Engineer: The target is the DUF1707 SHOCT-like domain-containing protein from Sciscionella.

Target sequence: MRDDHVRASDEEREATLEVLKEAMANGMLDINEFDERSARVMASRTRGELAEVVADLPITGGAPTPEDNRTVEFTGTFNSVKRKGDWDVPRRIMIRKNMGSTELDFTEANIAHPVVDIEIEVNGGSLQMRVPDEASVDFNGVELTLASAEDHRKRPPQQGKPHFRLTGAMRVGSIEVRGRPWRPFTRKR

Starting binder: SNEGETEEERYERMMEAIDLLDHVEELRPDLKEELDELKRKVRKAESIREIVELMLEFIDRVQ

The two are predicted to dock like this:
């Protein structure tokens, strides 16, 4: 919510430096500008300051602006919600459900953030996630009462890209994580 | 939405509720008798609202 004022971690500074290295490798920065921006990264105290250093670089996935409302909220009392295709994945997703299911397909989505936080407050229902093969999903932060969580991928990465971090609580239901479905007649776009 | 226009949605909600209760039974087989009764009520429900009310009442009792 006020993520641009949150203090940046050392890991976040290192990730921003990797963005700068990629930009230089792609010819978007010369060595002098890389040095200047790297110094700004190391001097940054907040996530907003880090975002400003790379705001104009397209290979950062067009990092969301620090001031935006990048919390997408899926709420409902009696409905199922589905999101798929090439949607833009925010840094933070909020799921608040009394009853119903949420299906989020990230396999064709635009994911600009190395970490996507998903906060869950679900009384009854399921969360179905399809994620890229290289992604990791951590649901240890979700309190499960009469619920379970399982990553059905054969060898899910523990620290993948992107990393989905789930927190909150689910009273009755399940969290099911799957990879990209195999499609014998996949069409190119 | 109107219940008549959402007959397929009501069936889907019923099946989701049944699947949830089957999952709860797997986690807590000691609740089998109560879950069987609740599943019967859910299958007879005539609206999505009724399904959700039955499920939320159960969720409140189990804690």
């Amino acid at each position: 919510m006020r993520d641009d004022h949150v203090r940046a971690s050392d890991e976040e500074r290192e990730a921003t430096l990797e963005v700068l290295k990629e930009a230089m490798a792609n010819g978007m920065l010369d060595i002098n500008e890389f040095d200047e921006r790297s110094a700004r990264v190391m001097a940054s105290r907040t996530r907003g300051e880090l975002a400003e250093v790379v705001a104009d670089l397209p290979i950062t996935g067009g990092a969301p602006t620090p001031e935006d409302n990048r919390t997408v909220e899926f709420t409902g009392t009696f409905n199922s919600v589905k999101r798929k295709g090439d949607w833009d994945v925010p840094r933070r997703i909020m799921i608040r459900k009394n009853m119903g299911s949420t299906e989020l397909d990230f396999t064709e989505a635009n994911i600009a953030h190395p970490v996507v936080d998903i906060e869950i407050e679900v009384n009854g229902g399921s969360l179905q996630m399809r994620v890229p093969d290289e992604a990791s999903v951590d649901f240890n932060g979700v309190e499960l009462t009469l619920a379970s969580a399982e990553d059905h991928r054969k060898r899910p990465p523990q620290q993948g890209k992107p990393h989905f971090r789930l927190t909150g609580a689910m009273r009755v239901g399940s969290i099911e994580v799957r990879g990209r479905p195999w499609r014998p007649f996949t069409r190119k776009r | 939405s109107n219940e008549g226009e959402t007959e397929e949605e009501r069936y889907e909600r019923m099946m989701e509720a049944i699947d949830l209760l089957d999952h709860v039974e797997e986690l807590r087989p000691d609740l089998k008798e109560e879950l069987d009764e609740l599943k019967r009520k859910v299958r007879k429900a005539e609206s999505i609202r009724e399904i959700v009310e039955l499920m939320l009442e159960f969720i409140d009792r189990v804690q």

All structures and binding effects discussed here are computed, not measured.

What does Leu27Phe/Arg49Ala/Ile59Leu do to the binder?

Analyst: It is predicted to be neutral, so the starting design remains the template. Phe27 adds target Ser148 to its contacts with Leu146 and Ala147, while Leu59 loses target Arg171. Position 49 has no lasting contact either way. The binder's His23 and Gln63 also lose contacts, so gains and losses may cancel.

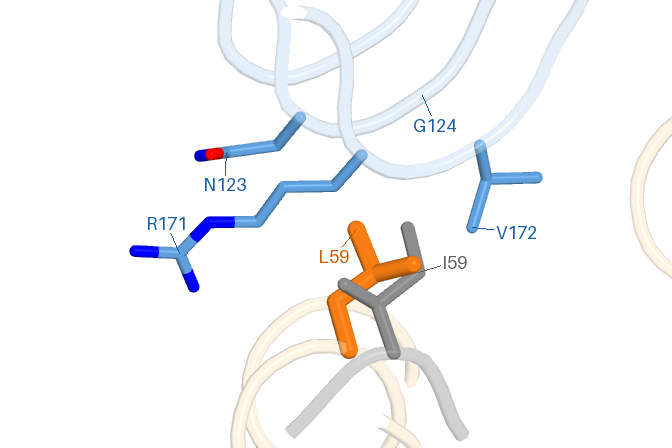
Ile59Leu, with the old side chain gray, the new one orange, and target Asn123, Gly124, Arg171 and Val172 blue. These views use one predicted model apiece and draw its polar contacts as dashes; the text goes by what most predictions agree on, which may be fewer bonds.

Engineer: What about Arg13Thr?

Analyst: Predicted binding is essentially unchanged. Arginine's hydrogen bond to target Ser80 gives way to threonine resting against target Phe78, suggesting that the bond is dispensable.

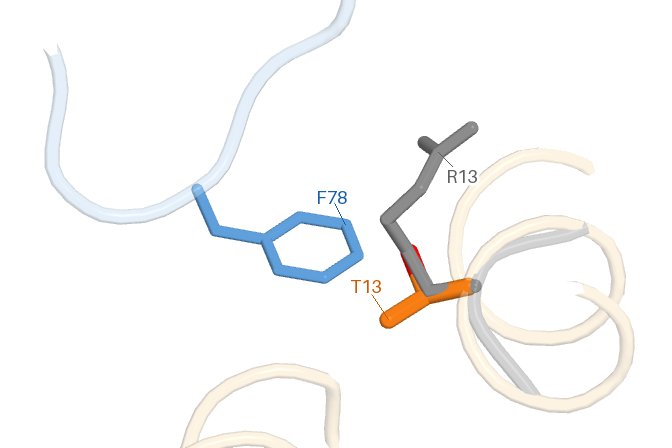
Arg13Thr beside target Phe78, with the old binder overlaid on the new pose.

Engineer: And Arg13Asn/Leu20Met/Ile59Leu?

Analyst: This mutant is predicted to weaken binding. It alters residues that meet target Ser80, Gly124, Gly125 and the patch around Val172, but it cannot be placed reliably, so the cause is unclear.

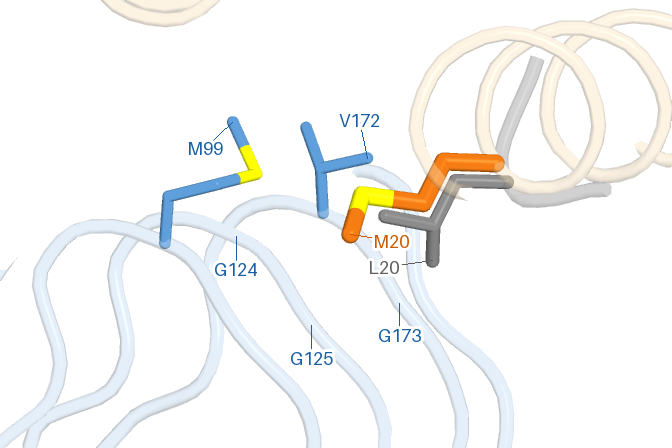
Leu20Met near target Met99, Gly124 and Gly125.

Engineer: How does Arg13Thr/Leu20Tyr/His23Asn fare?

Analyst: It is predicted to be strongly deleterious, with no dependable binding geometry. Arg13Thr alone is tolerated, which points toward the other substitutions. Tyrosine may crowd target Gly124 and Gly125, where leucine fits, and asparagine may not reproduce histidine's hydrogen bond to target Ser148.

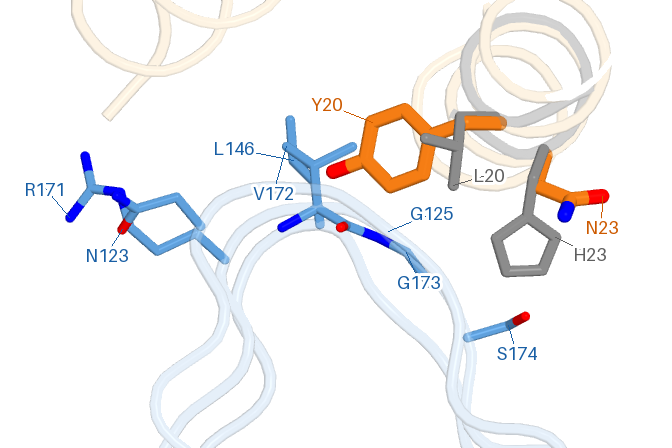
Leu20Tyr/His23Asn overlaid on the template's pose, near target Gly125, Gly173 and Ser174.

Engineer: What happens with Leu20Tyr/Leu56Glu/Val62Leu?

Analyst: Predicted binding weakens sharply, and the mutant's placement is uncertain. Tyr20 is again a suspect, but Glu56 brings charge near target Asn98 and Asn123, and Leu62 enlarges a side chain that meets target Leu146.

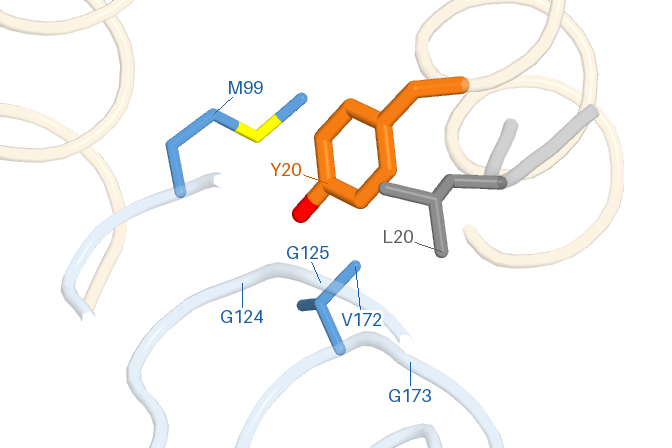
Leu20Tyr near target Met99, Gly124 and Gly125.

Engineer: And Met55Lys?

Analyst: It is predicted to be deleterious. Met55, on the binder's third helix, lies against target Met99. No reliable complex emerges with lysine, whose charge probably suits that nonpolar contact poorly.

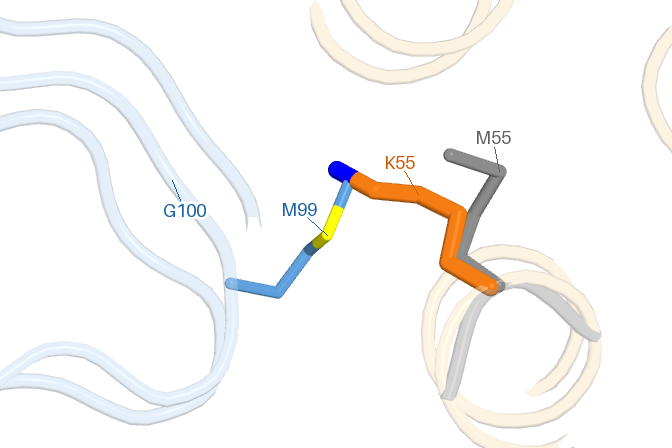
Met55Lys overlaid on the template's pose, beside target Met99 and Gly100.

Engineer: What does Val24Ala do?

Analyst: It is predicted to strengthen binding, and this mutant becomes the template. On the first helix, valine only grazes target Leu146 and Val172, whereas alanine settles against Leu146, as does binder Phe58. The smaller side chain may let that leucine nestle closer, outweighing the loss of binder Arg13's hydrogen bond to target Ser80.

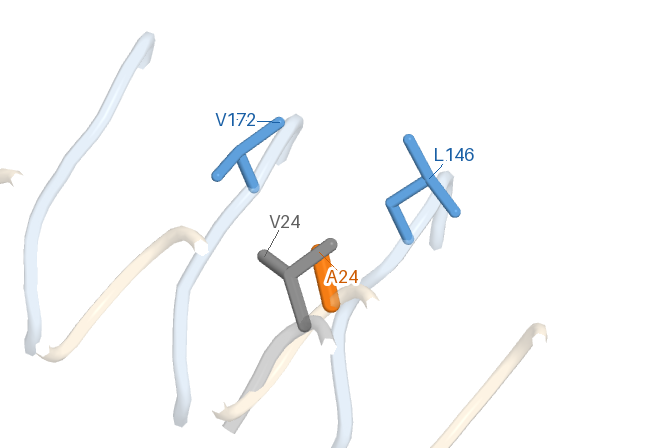
Val24Ala beside target Leu146 and Val172.

Engineer: How about Leu31Met?

Analyst: The prediction is neutral, so the template stays. This loop residue's contact with target Leu146 loosens, while binder Ile51 gains one with target Phe78, perhaps compensating.

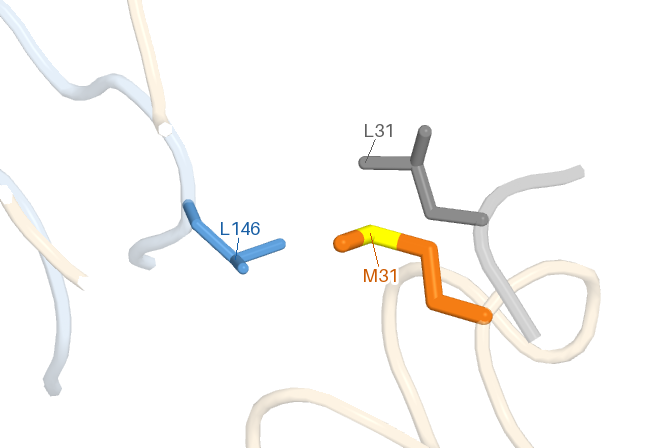
Leu31Met beside target Leu146.

Engineer: And Arg13Phe/Ala24Phe/Leu31Lys/Val52Phe?

Analyst: Together they are predicted to weaken binding greatly, leaving no trustworthy pose. In the template, Ala24 and Leu31 meet target Leu146, while Arg13 and Val52 meet target Phe78. Added bulk or charge could disrupt either patch, but no single substitution can be blamed.

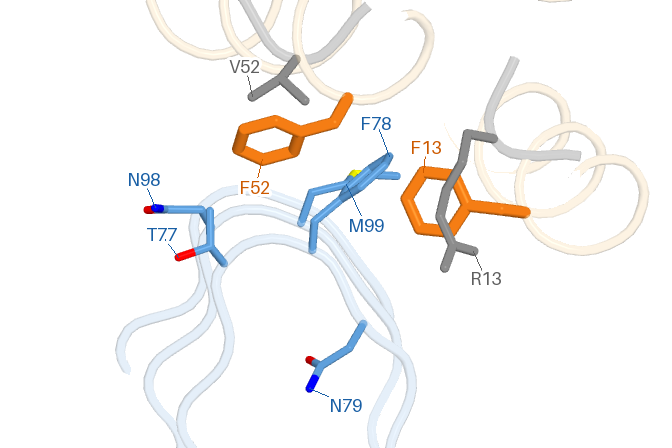
Arg13Phe/Val52Phe near target Thr77, Phe78 and Met99.

Engineer: What comes of Glu3Pro/Val52Leu/Gln63Ser?

Analyst: The combination is predicted to be beneficial and is carried forward. Leu52 keeps valine's contact with target Phe78 and extends to Thr77 and Met99, while binder Ile51 also meets that phenylalanine. Position 3 has no steady partner, and position 63 only brushes the target before and after. Leucine's longer reach is a plausible explanation, though it is not isolated.

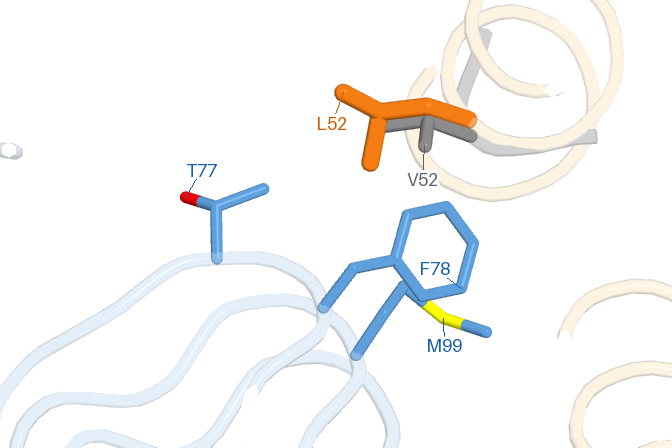
Val52Leu beside target Thr77, Phe78 and Met99.

Engineer: What about Leu27Tyr/Leu56Phe/Phe58Leu?

Analyst: Much weaker binding is predicted. Tyr27 keeps target Ala147 and Ser148 but loses Leu146. Position 56 still meets target Asn98, position 58 still meets target Leu146 and Val172, and new contacts appear elsewhere. The contacts do not explain so large a drop.

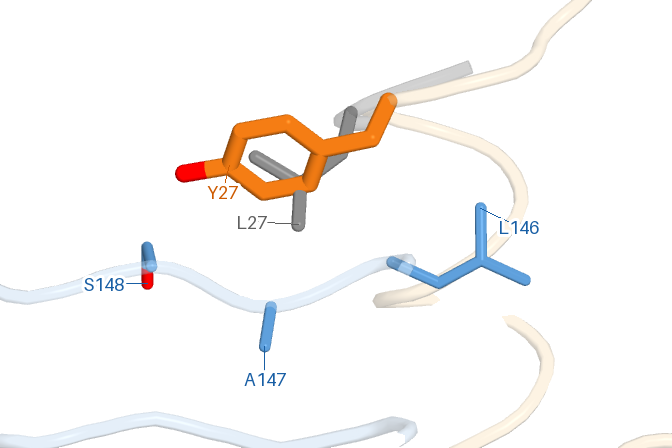
Leu27Tyr beside target Leu146, Ala147 and Ser148.

Engineer: And Glu16Asn/Ala17Ile/Leu31Met/Ile51Leu?

Analyst: This set is predicted to strengthen binding and gives the new template. Where Ala17 only skims target Met99, Ile17 lies against both it and Phe78. Asn16 and Leu51 draw back from target Phe78, and Met31 stays on target Leu146. Binder Leu20 and Leu52 lose target Met99, and binder Leu56 loses target Asn98. Isoleucine's larger nonpolar surface may outweigh those losses, but the credit belongs to the whole set.

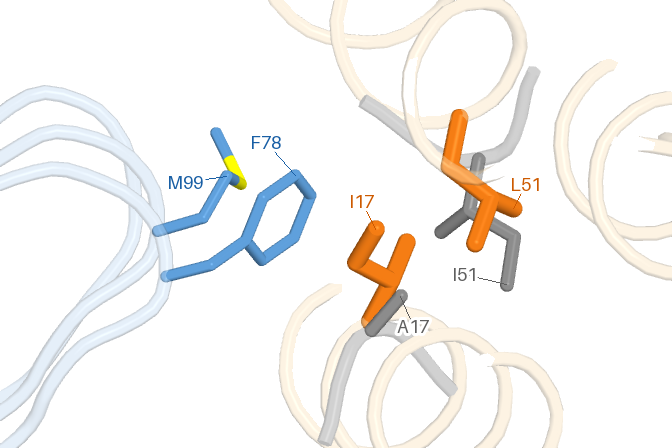
Ala17Ile/Ile51Leu beside target Phe78 and Met99.

Engineer: How does Leu27Glu fare?

Analyst: A deleterious effect is predicted. Glutamate retains target Ala147 and Ser148 and adds Leu146, but binder Met31 loses its hold on that leucine. Placing a carboxylate against a largely nonpolar surface probably costs more than the contact returns.

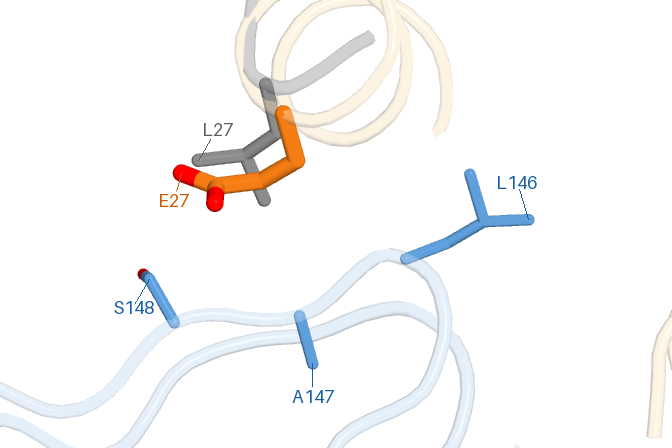
Leu27Glu beside target Leu146, Ala147 and Ser148.

Engineer: What does Leu20Phe do?

Analyst: It is predicted to weaken binding. The ring stays over target Gly124 and Gly125 and reaches Met99, but binder Arg13 loses a hydrogen bond to the backbone of target Phe78. Glycines let a partner approach the main chain closely, so a bulkier residue may shift the helix.

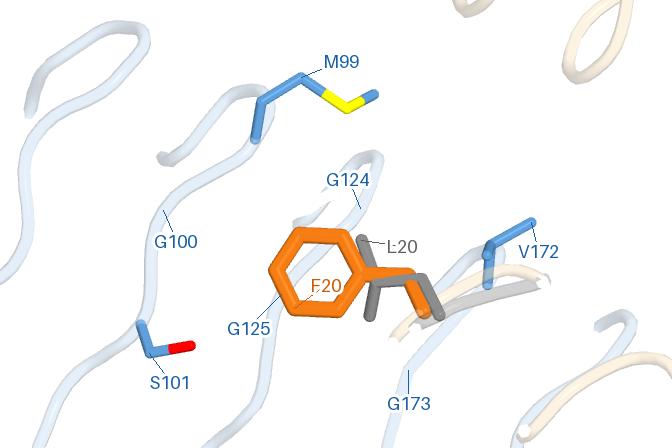
Leu20Phe near target Met99, Gly124 and Gly125.

Engineer: And Leu20Phe/Leu51Ala/Leu52Gly/Ser63Asp?

Analyst: That mutant is predicted to be highly deleterious, despite a new salt bridge from Asp63 to target Arg171. Phe20 still covers the target glycines, but packing around target Phe78 erodes: binder Ala51 and Ile17 lose touch with it, and Gly52 scarcely reaches it. Glycine may also destabilize the helix.

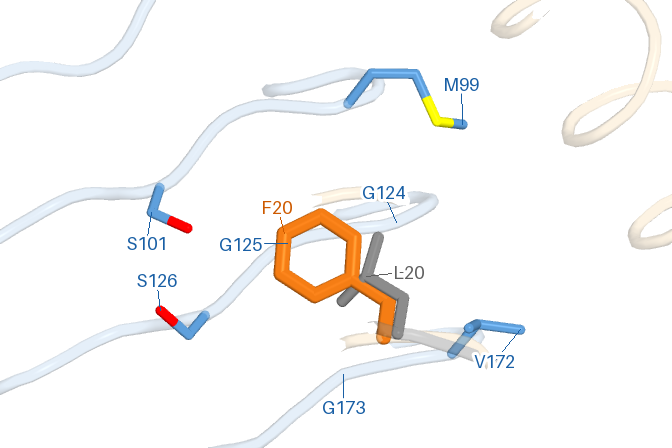
Leu20Phe near target Gly124, Gly125 and Ser126.

Engineer: What about Arg13Lys?

Analyst: Little change in binding is predicted, and the template keeps arginine. Lysine rests against target Phe78 without arginine's hydrogen bond to its backbone, so losing that bond alone probably does not explain the Leu20Phe result.

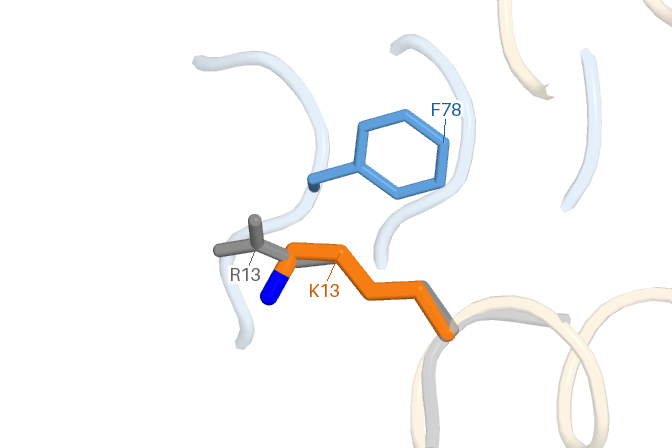
Arg13Lys beside target Phe78.

Engineer: And Ala24Tyr/Arg28Lys/Leu52Lys/Ile59Ser?

Analyst: These are predicted to weaken binding severely, with no convincing placement on the target. Tyr24 and Lys28 alter the surroundings of target Leu146, Lys52 brings charge toward target Phe78, and Ser59 removes nonpolar bulk facing target Asn123, Arg171 and Val172. Any of these could contribute.

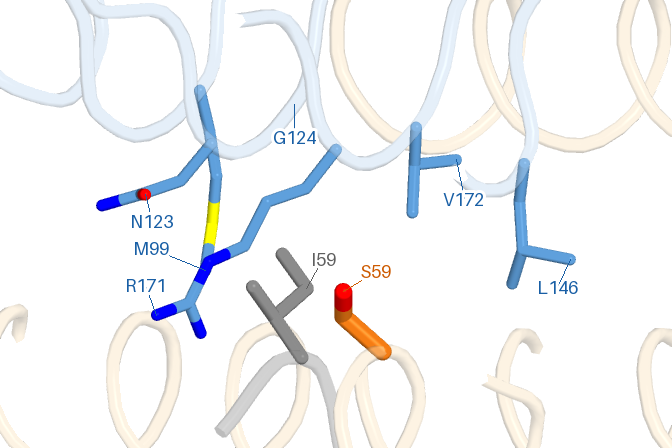
Ile59Ser near target Asn123, Arg171 and Val172.

Engineer: Which design comes out best overall?

Analyst: The current template, Glu3Pro/Glu16Asn/Ala17Ile/Val24Ala/Leu31Met/Ile51Leu/Val52Leu/Gln63Ser. It is predicted to bind far better than the starting design, and its interface is modelled with confidence.

Final binder: SNPGETEEERYERMMNIIDLLDHAEELRPDMKEELDELKRKVRKAESIRELLELMLEFIDRVS

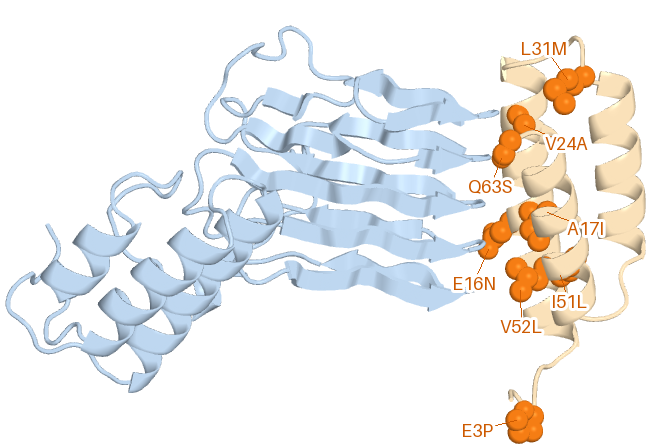
The final complex, with the target pale blue, the binder pale orange, and side chains that differ from the start as orange spheres.

Engineer: What does this target want from a binder?

Analyst: The predictions favor a mostly nonpolar face, formed by the binder's first and third helices, that covers two patches. Target Phe78 and Met99 suit sizeable aliphatic or methionine side chains, supplied by binder Ile17, Ile48, Leu52 and Met55. Target Leu146 suits a small residue at binder position 24, surrounded by Arg28, Met31, Phe58 and Val62. Val24Ala is the only predicted gain traced to a single substitution.

Around these patches, the favored design keeps Leu20 over target Gly124 and Gly125, His23 hydrogen-bonded to target Ser148 and the Gly173 backbone, Leu27 against target Ala147, and Ile59 against target Val172. Binder position 13 is more forgiving, accepting threonine or lysine.

The predictions argue against lysine at 55, glutamate at 27 and an aromatic ring at 20. With less certainty, since the substitutions come in groups, they also disfavor large rings at 24 and glycine, lysine or phenylalanine at 52. Matching each patch in size and polarity appears to matter more than simply adding contacts.